The target was an HK97 gp10 family phage protein.

Target sequence: MAADIDRIVVNTEKRMLLVMKQSLINAINEMQTPVGKGGKMRVDTGFLRASGQASLNGMPSGPSMKPKEGSFDWSSTQTEATIGSMQFGAVLHWAWTANYARYREAYDGFMYSTLQNWQQIVDKVVAEAKARFP

Starting binder sequence: MKKKLEEALEKLIKENPGKFYLSYFGSEDFLTEKEEKLIEKAWEILFKVFKELAKEEVKKVEKKE

Backbone model:
């Protein structure tokens, strides 16, 4: 009896975590989607997009000004690893470290539009989670 | 069994909520009130889903007999 309740609670926690983690990953990927690929973030040098970082240990750190040299690209790999390590109750921070990020958001709306779409993002994840872990 | 399960799931949700913060880097790039409300709403939506998932687990126990 008590062992059955504990098992059900653990399974429910796993489902809640899955929904939270995948919803956050999908939202961040949407915010990071370039205009040319169906998103709203315009990409010039790529530095703004490359400056996006996730952290479970407070505000992300990174360059605020574009380095003179190098290529700028962003992969979801670090973000997915960071979010994948979240436990229930974790606090996720996301920031673009580029010092002009707010001005680009004011113009392009890549963050605002994604947050307005959050319900749809979560609903899709819930449907997928139910199909995979009934 | 059902009432104890419901109590355990409600406790789980209330004691360990996940949180998400979004900010721009730099001491002068705080979120606006509109952005903070969007983050709060996003969190409320996630909480609502957690409660629905818990209700579904309770229903599964009722149906298994």

Every structure and outcome described here came from computation rather than from laboratory measurement.

The first variant carried Leu22→Ala/Tyr24→Phe/Glu57→Asn. The binder's strand residue Leu22 had packed against the target's Met31, Trp94 and Met111, its Tyr24 against target Trp96, Ala101, Arg102, Glu105 and Met111, and its Glu57 had formed a salt bridge with target Arg15. With these substitutions, predicted binding was compromised, and the starting binder remained the best design so far. Phe24 kept its neighbours and Asn57 hydrogen-bonded to Arg15, but Ala22 only grazed the target. Lost hydrophobic packing was a plausible cause, though no substitution was isolated.

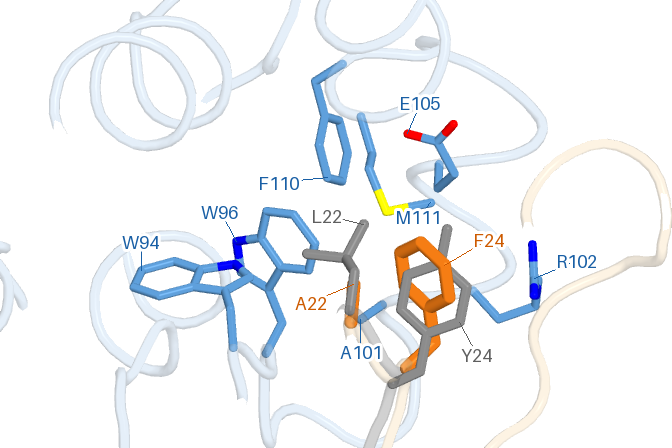
Tyr24→Phe and Leu22→Ala near target Trp94, Trp96, Arg102 and Met111, with old side chains gray, new ones orange and target residues blue. These views use one predicted model apiece and draw its polar contacts as dashes; the description keeps to bonds found in a majority of the models.

Leu9→Ala/Phe50→Tyr/Glu57→Gln altered both binder helices, where Leu9 had touched target Val9 and Thr12, Phe50 target Met16 and Phe88, and Glu57 target Thr12 and Arg15. The modelled complex appeared less stable than that of the best design so far, and the variant was dropped. Ala9 made no lasting contact, Tyr50 lost Phe88, and Gln57 lay against target Ile8 without a salt bridge. Any of these losses could have contributed.

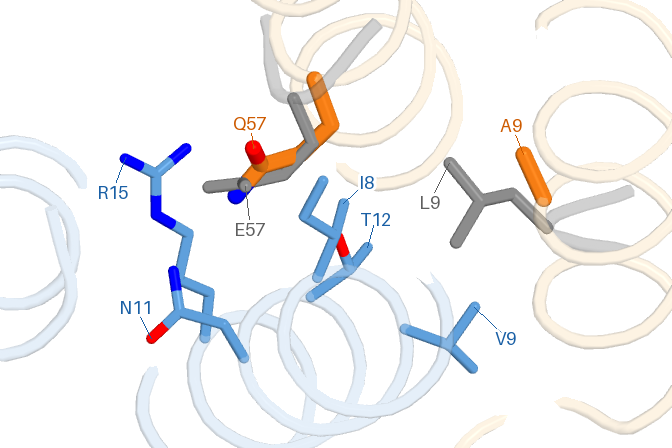
Glu57→Gln and Leu9→Ala beside target Ile8, Val9, Thr12 and Arg15.

Ile45→Thr changed a residue of the binder's second helix that had rested on target Trp118, Gln119 and Val122. Following it, the binder was predicted to bind about as strongly as before, and Ile45 stayed. Threonine kept the same partners and hydrogen-bonded to Gln119, perhaps offsetting its smaller nonpolar surface.

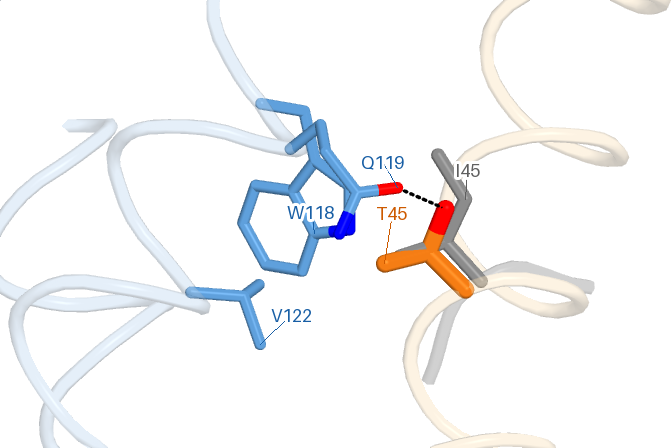
Ile45→Thr with target Trp118, Gln119 and Val122.

In Leu12→Lys/Tyr24→Phe/Asp29→Gln, the binder's Leu12 had packed against target Glu13 and Phe88, its Tyr24 had reached from target Trp96 to Met111, and its Asp29 had brushed target Arg102. These substitutions would probably have left binding unaffected and were not kept. Lys12 added a salt bridge to Glu13, Phe24 packed only on Trp96 and Met111, and Gln29 remained peripheral. Gains and losses may have cancelled.

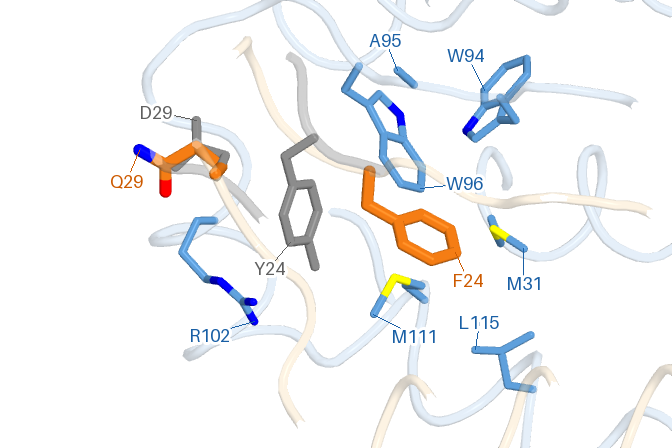
Tyr24→Phe and Asp29→Gln with target Trp94, Trp96, Arg102 and Met111.

Ala8→Val/Leu38→Phe/Val49→Gln came next. Binder Ala8 had skimmed target Ile5 and Val9, binder Leu38 had lain on target Tyr112 and Leu115, and binder Val49 on target Val126. Carrying these substitutions, the computed complex appeared less stable, and they were discarded. Val8 packed on Val9, Phe38 additionally reached target Gln116, and Gln49 stayed on Val126, while binder Glu35 lost target Met111. A polar amide against valine, or crowding by the new ring, might have been responsible.

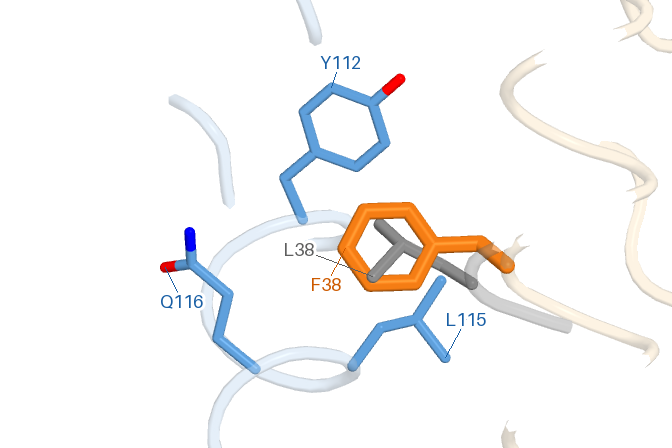
Leu38→Phe against target Tyr112, Leu115 and Gln116.

Ser23→Ala fell in the binder's strand, where serine had paired its backbone with that of target Trp94. Predicted binding was about as strong as before, so serine remained. Alanine made the same pairing, as expected of an interaction that needs no side-chain hydroxyl.

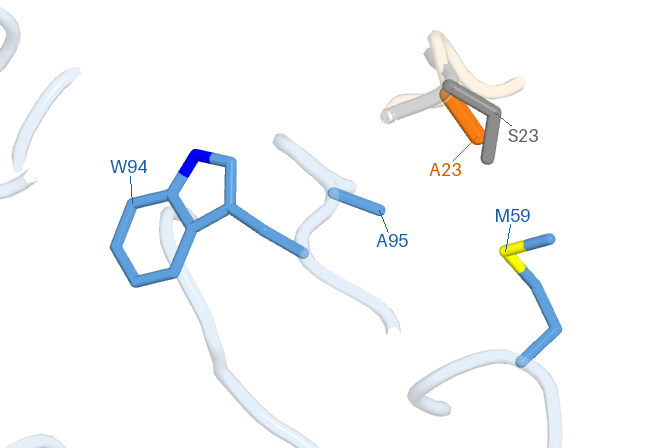
Ser23→Ala beside target Met59, Trp94 and Ala95.

Leu5→Gln replaced a residue of the binder's first helix that had packed against target Ile8. Binding would probably have suffered, and the substitution was rejected. Gln5 still met Ile8, but nearby contacts shifted, and binder Asn16 and Phe50 both lost target Phe88. A polar side chain was presumably a poor match for this aliphatic surface.

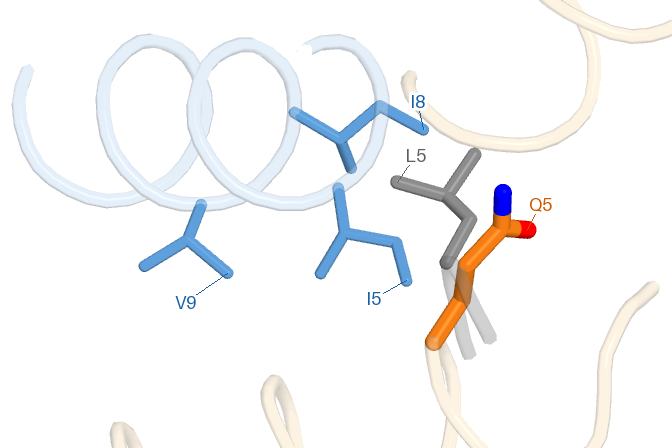
Leu5→Gln near target Ile5, Ile8 and Val9.

Leu5→Val/Lys19→Arg/Ala42→Ser revisited that contact with target Ile8. It also changed binder Lys19, backbone-paired with target Ala90 and Leu92, and binder Ala42, which had packed on target Trp118 and hydrogen-bonded to it through the backbone. The modelled complex appeared about as stable as that of the best design so far, which was retained. Val5 touched target Ile5 and Ile8, Arg19 added target Val91, and Ser42 behaved like alanine. Conserved chemistry and backbone bonds probably explained the tolerance.

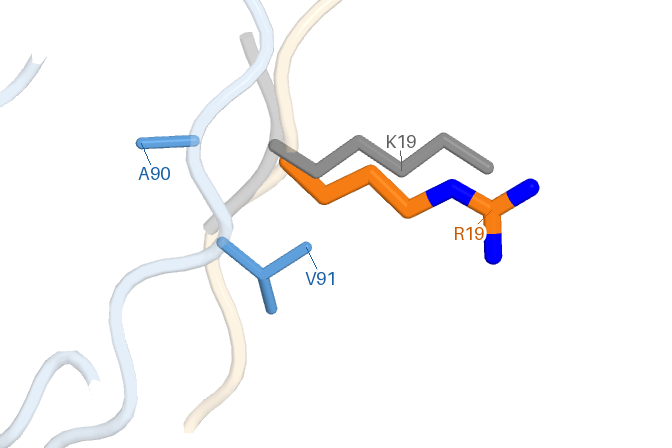
Lys19→Arg next to target Ala90 and Val91.

Glu56→Val removed an acidic residue of the binder's second helix that had formed salt bridges with target Arg15 and Lys130. Afterwards the binder was predicted to bind about as strongly as before, and Glu56 was kept. Valine had no persistent target contact, suggesting that these salt bridges contributed little, as is common for charges exposed to water.

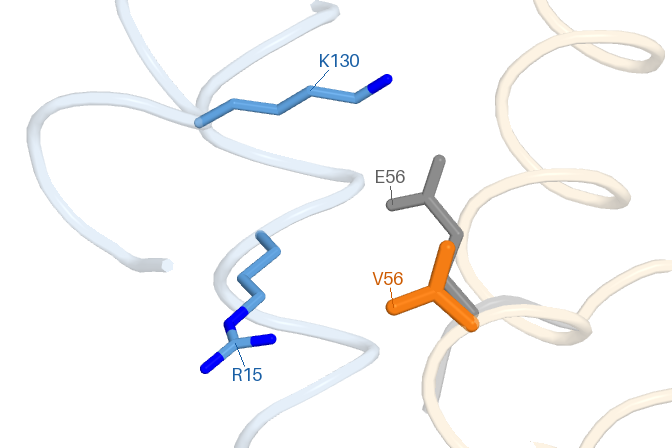
Glu56→Val with target Arg15 and Lys130.

In Leu5→Ile/Gly18→Phe/Tyr21→Phe, binder Leu5 had contacted target Ile8 and the binder's loop residue Gly18 had grazed target Met20, Gly89 and Ala90. Binder Tyr21 had packed on target Val91 and His93 while pairing with the backbone of Leu92 and Trp94. Binding would probably have been little changed, and the variant was set aside. Ile5 reached both Ile5 and Ile8 of the target, and Phe18 packed on target Leu17, Met20, Gln87 and Phe88, but Phe21 made only marginal contact. The new packing may have compensated for looser strand pairing.

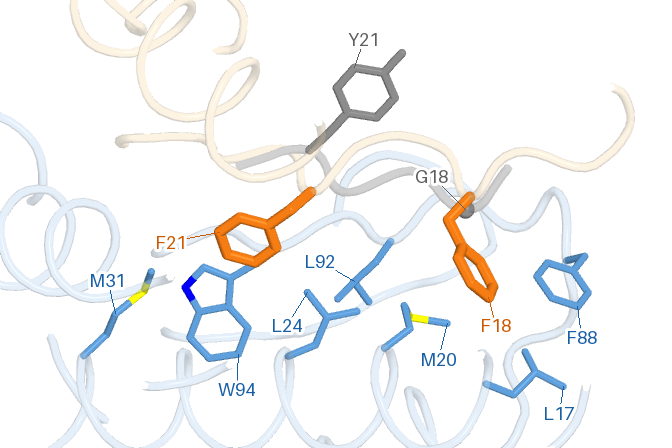
Tyr21→Phe and Gly18→Phe among target Leu17, Met20, Phe88, Leu92 and Trp94.

Leu5→Phe placed an aromatic ring where the binder's leucine had met target Ile8. The computed complex appeared less stable, and leucine was retained. Phe5 touched target Ile8 and Val9, but binder Leu9 lost Val9 and binder Glu57 lost target Thr12. Taken with the earlier variants, this suggested a site suited to aliphatic side chains, where a ring disturbed its neighbours.

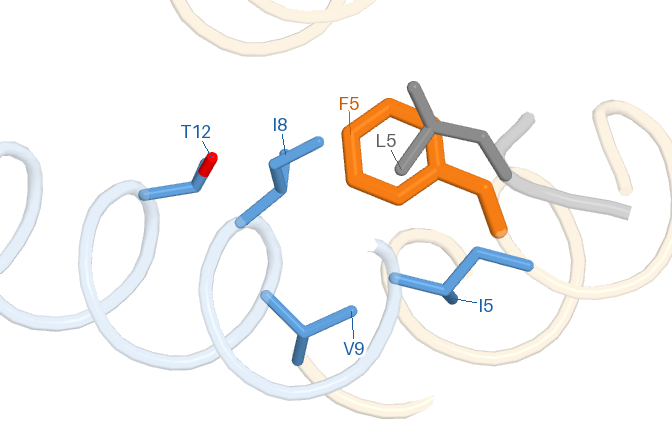
Leu5→Phe with target Ile5, Ile8, Val9 and Thr12.

Leu53→Phe enlarged a residue of the binder's second helix that had rested on target Arg15 and Met16. Following it, the binder was predicted to bind more strongly, and this variant became the best design so far. Phe53 kept both partners and extended to target Val19, Val126 and Lys130. The ring probably filled space between the target's helices that leucine could not span, and the gain came despite binder Glu56 losing its salt bridge to Arg15.

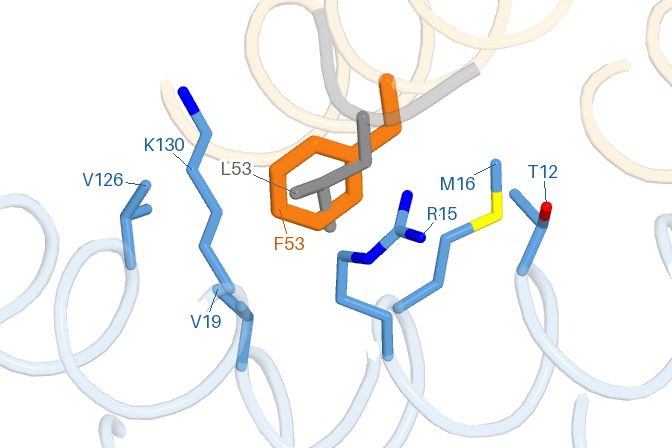
Leu53→Phe among target Arg15, Met16, Val19, Val126 and Lys130.

Leu9→Phe, made on the Phe53 design, changed the binder residue lying against target Val9 and Thr12. It would probably have made little difference to binding and was not adopted. The ring touched the same residues as leucine, so the extra bulk apparently found no further surface to cover.

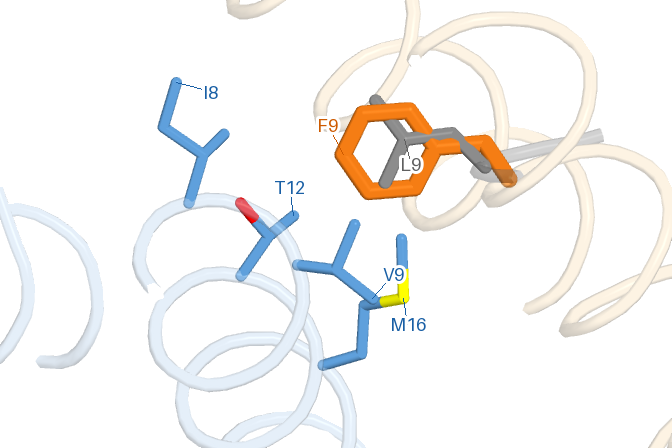
Leu9→Phe near target Ile8, Val9, Thr12 and Met16.

Ala42→Gly removed the binder methyl group that had packed on target Trp118. The modelled complex appeared about as stable as that of the best design so far, and alanine stayed. Gly42 hardly reached Trp118, but binder Phe20 now packed on it and binder Leu38 formed a backbone hydrogen bond to it, possibly making up the loss.

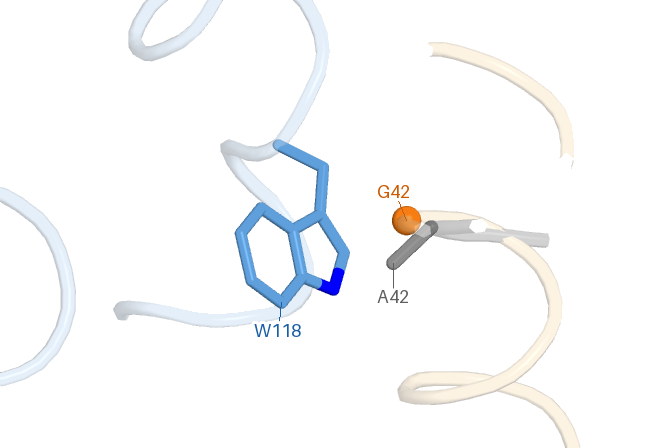
Ala42→Gly beside target Trp118.

Lys19→Glu reversed the charge of a binder loop residue that had touched target Val91 and paired with the backbone of target Ala90 and Leu92. Predicted binding was about as strong as before, and lysine was kept. Glu19 lost Val91 but preserved the pairing, which implied that the backbone mattered more here than the charge.

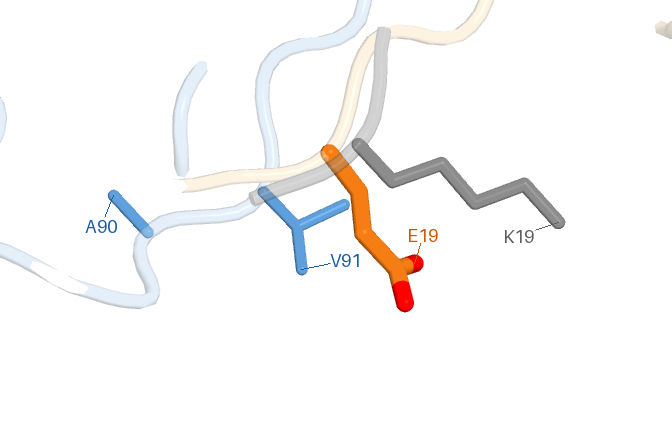
Lys19→Glu next to target Ala90 and Val91.

Gly18→Pro/Ser23→Ala/Phe25→Gly altered the binder's strand and its flanking loops. In the Phe53 design, Gly18 had skirted target Met20, Gly89 and Ala90, Ser23 had touched target Met59 and paired with Trp94, and Phe25 had packed on target Ala101 and Arg102. Predicted binding improved greatly, and the variant became the best design so far, with all its substitutions carried forward. Ala23 and Gly25 both formed backbone hydrogen bonds with target Trp96, while Pro18 only brushed Met20. Glycine may have let the strand pairing extend, and proline may have stiffened the preceding loop. Ser23→Ala alone had made little difference on the starting binder, but no single substitution could be credited here.

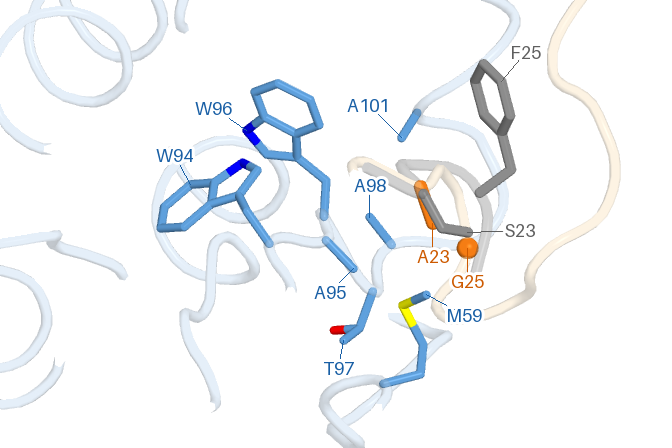
Phe25→Gly and Ser23→Ala along target Met59, Trp94, Ala95, Trp96 and Thr97.

Leu22→Phe/Tyr24→Leu/Lys34→Glu was built on that design. Binder Leu22 had packed on target Trp94, Met111 and Leu115, binder Tyr24 on target Trp96, Ala101, Arg102, Glu105 and Met111, and binder Lys34 on target Tyr112. The computed complex appeared about as stable, and the substitutions were not retained. Phe22 exchanged Leu115 for target Met31, Leu24 kept the tyrosine's partners, and Glu34 hydrogen-bonded to Tyr112. Both strand positions seemed to accept more than one large hydrophobic residue.

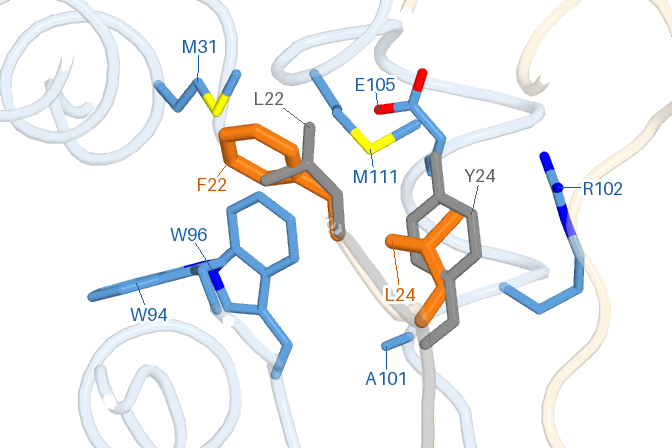
Tyr24→Leu and Leu22→Phe among target Met31, Trp94, Trp96, Arg102 and Met111.

Leu22→Phe/Asp29→Glu/Glu57→Ala changed the same strand leucine, together with binder Asp29, which had no stable target contact, and binder Glu57, which had touched target Ile8 and Thr12 and formed a salt bridge with Arg15. The binder was predicted to bind about as strongly as before, and the variant was not adopted. Phe22 again reached target Met31, Glu29 stayed clear of the target, and Ala57 lost the salt bridge. That bridge seemed dispensable in this setting, although binder Glu56 regained Arg15 and may have stood in for it.

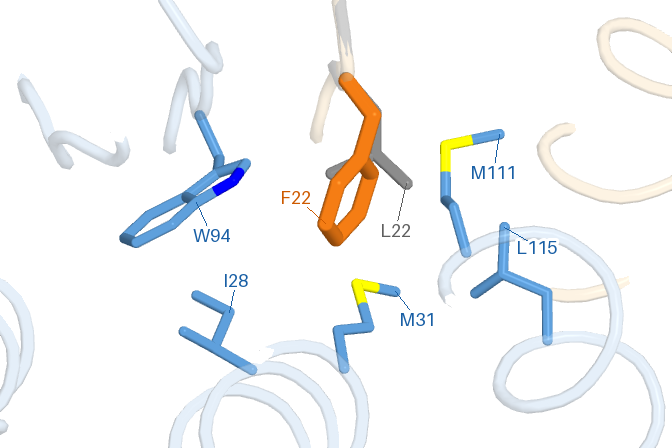
Leu22→Phe with target Ile28, Met31, Trp94, Met111 and Leu115.

The best design overall carried Gly18→Pro/Ser23→Ala/Phe25→Gly/Leu53→Phe. Its interface was modelled with confidence, and its predicted binding was far better than that of the starting binder.

Final binder sequence: MKKKLEEALEKLIKENPPKFYLAYGGSEDFLTEKEEKLIEKAWEILFKVFKEFAKEEVKKVEKKE

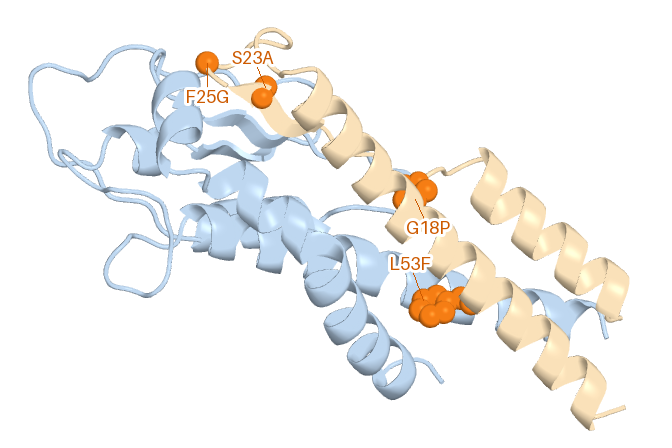
The whole final complex, with the target pale blue, the binder pale orange and the side chains that differ from the start shown as orange spheres.

The predictions favored a binder that paired its strand with the target's backbone from Leu92 to Trp96 and covered the adjacent helices with hydrophobic side chains. Binder Tyr21, Ala23 and Gly25 carried the pairing, with Pro18 in the preceding loop, while large hydrophobic residues at binder positions 22 and 24 covered target Trp94, Trp96 and Met111. Phenylalanine at binder position 53, reaching from target Met16 to Val126, gave the only gain traced to a single substitution. Binder position 5 suited an aliphatic residue, position 9 leucine or phenylalanine, and position 42 a small residue beside target Trp118. Charge at binder positions 19, 56 and 57 appeared to matter less.

The predictions disfavored glutamine or phenylalanine at binder position 5. Alanine at 9 or 22, valine at 8, phenylalanine at 38, glutamine at 49, tyrosine at 50 and an amide at 57 occurred only in combinations predicted to bind more weakly, so each warranted caution without being individually to blame.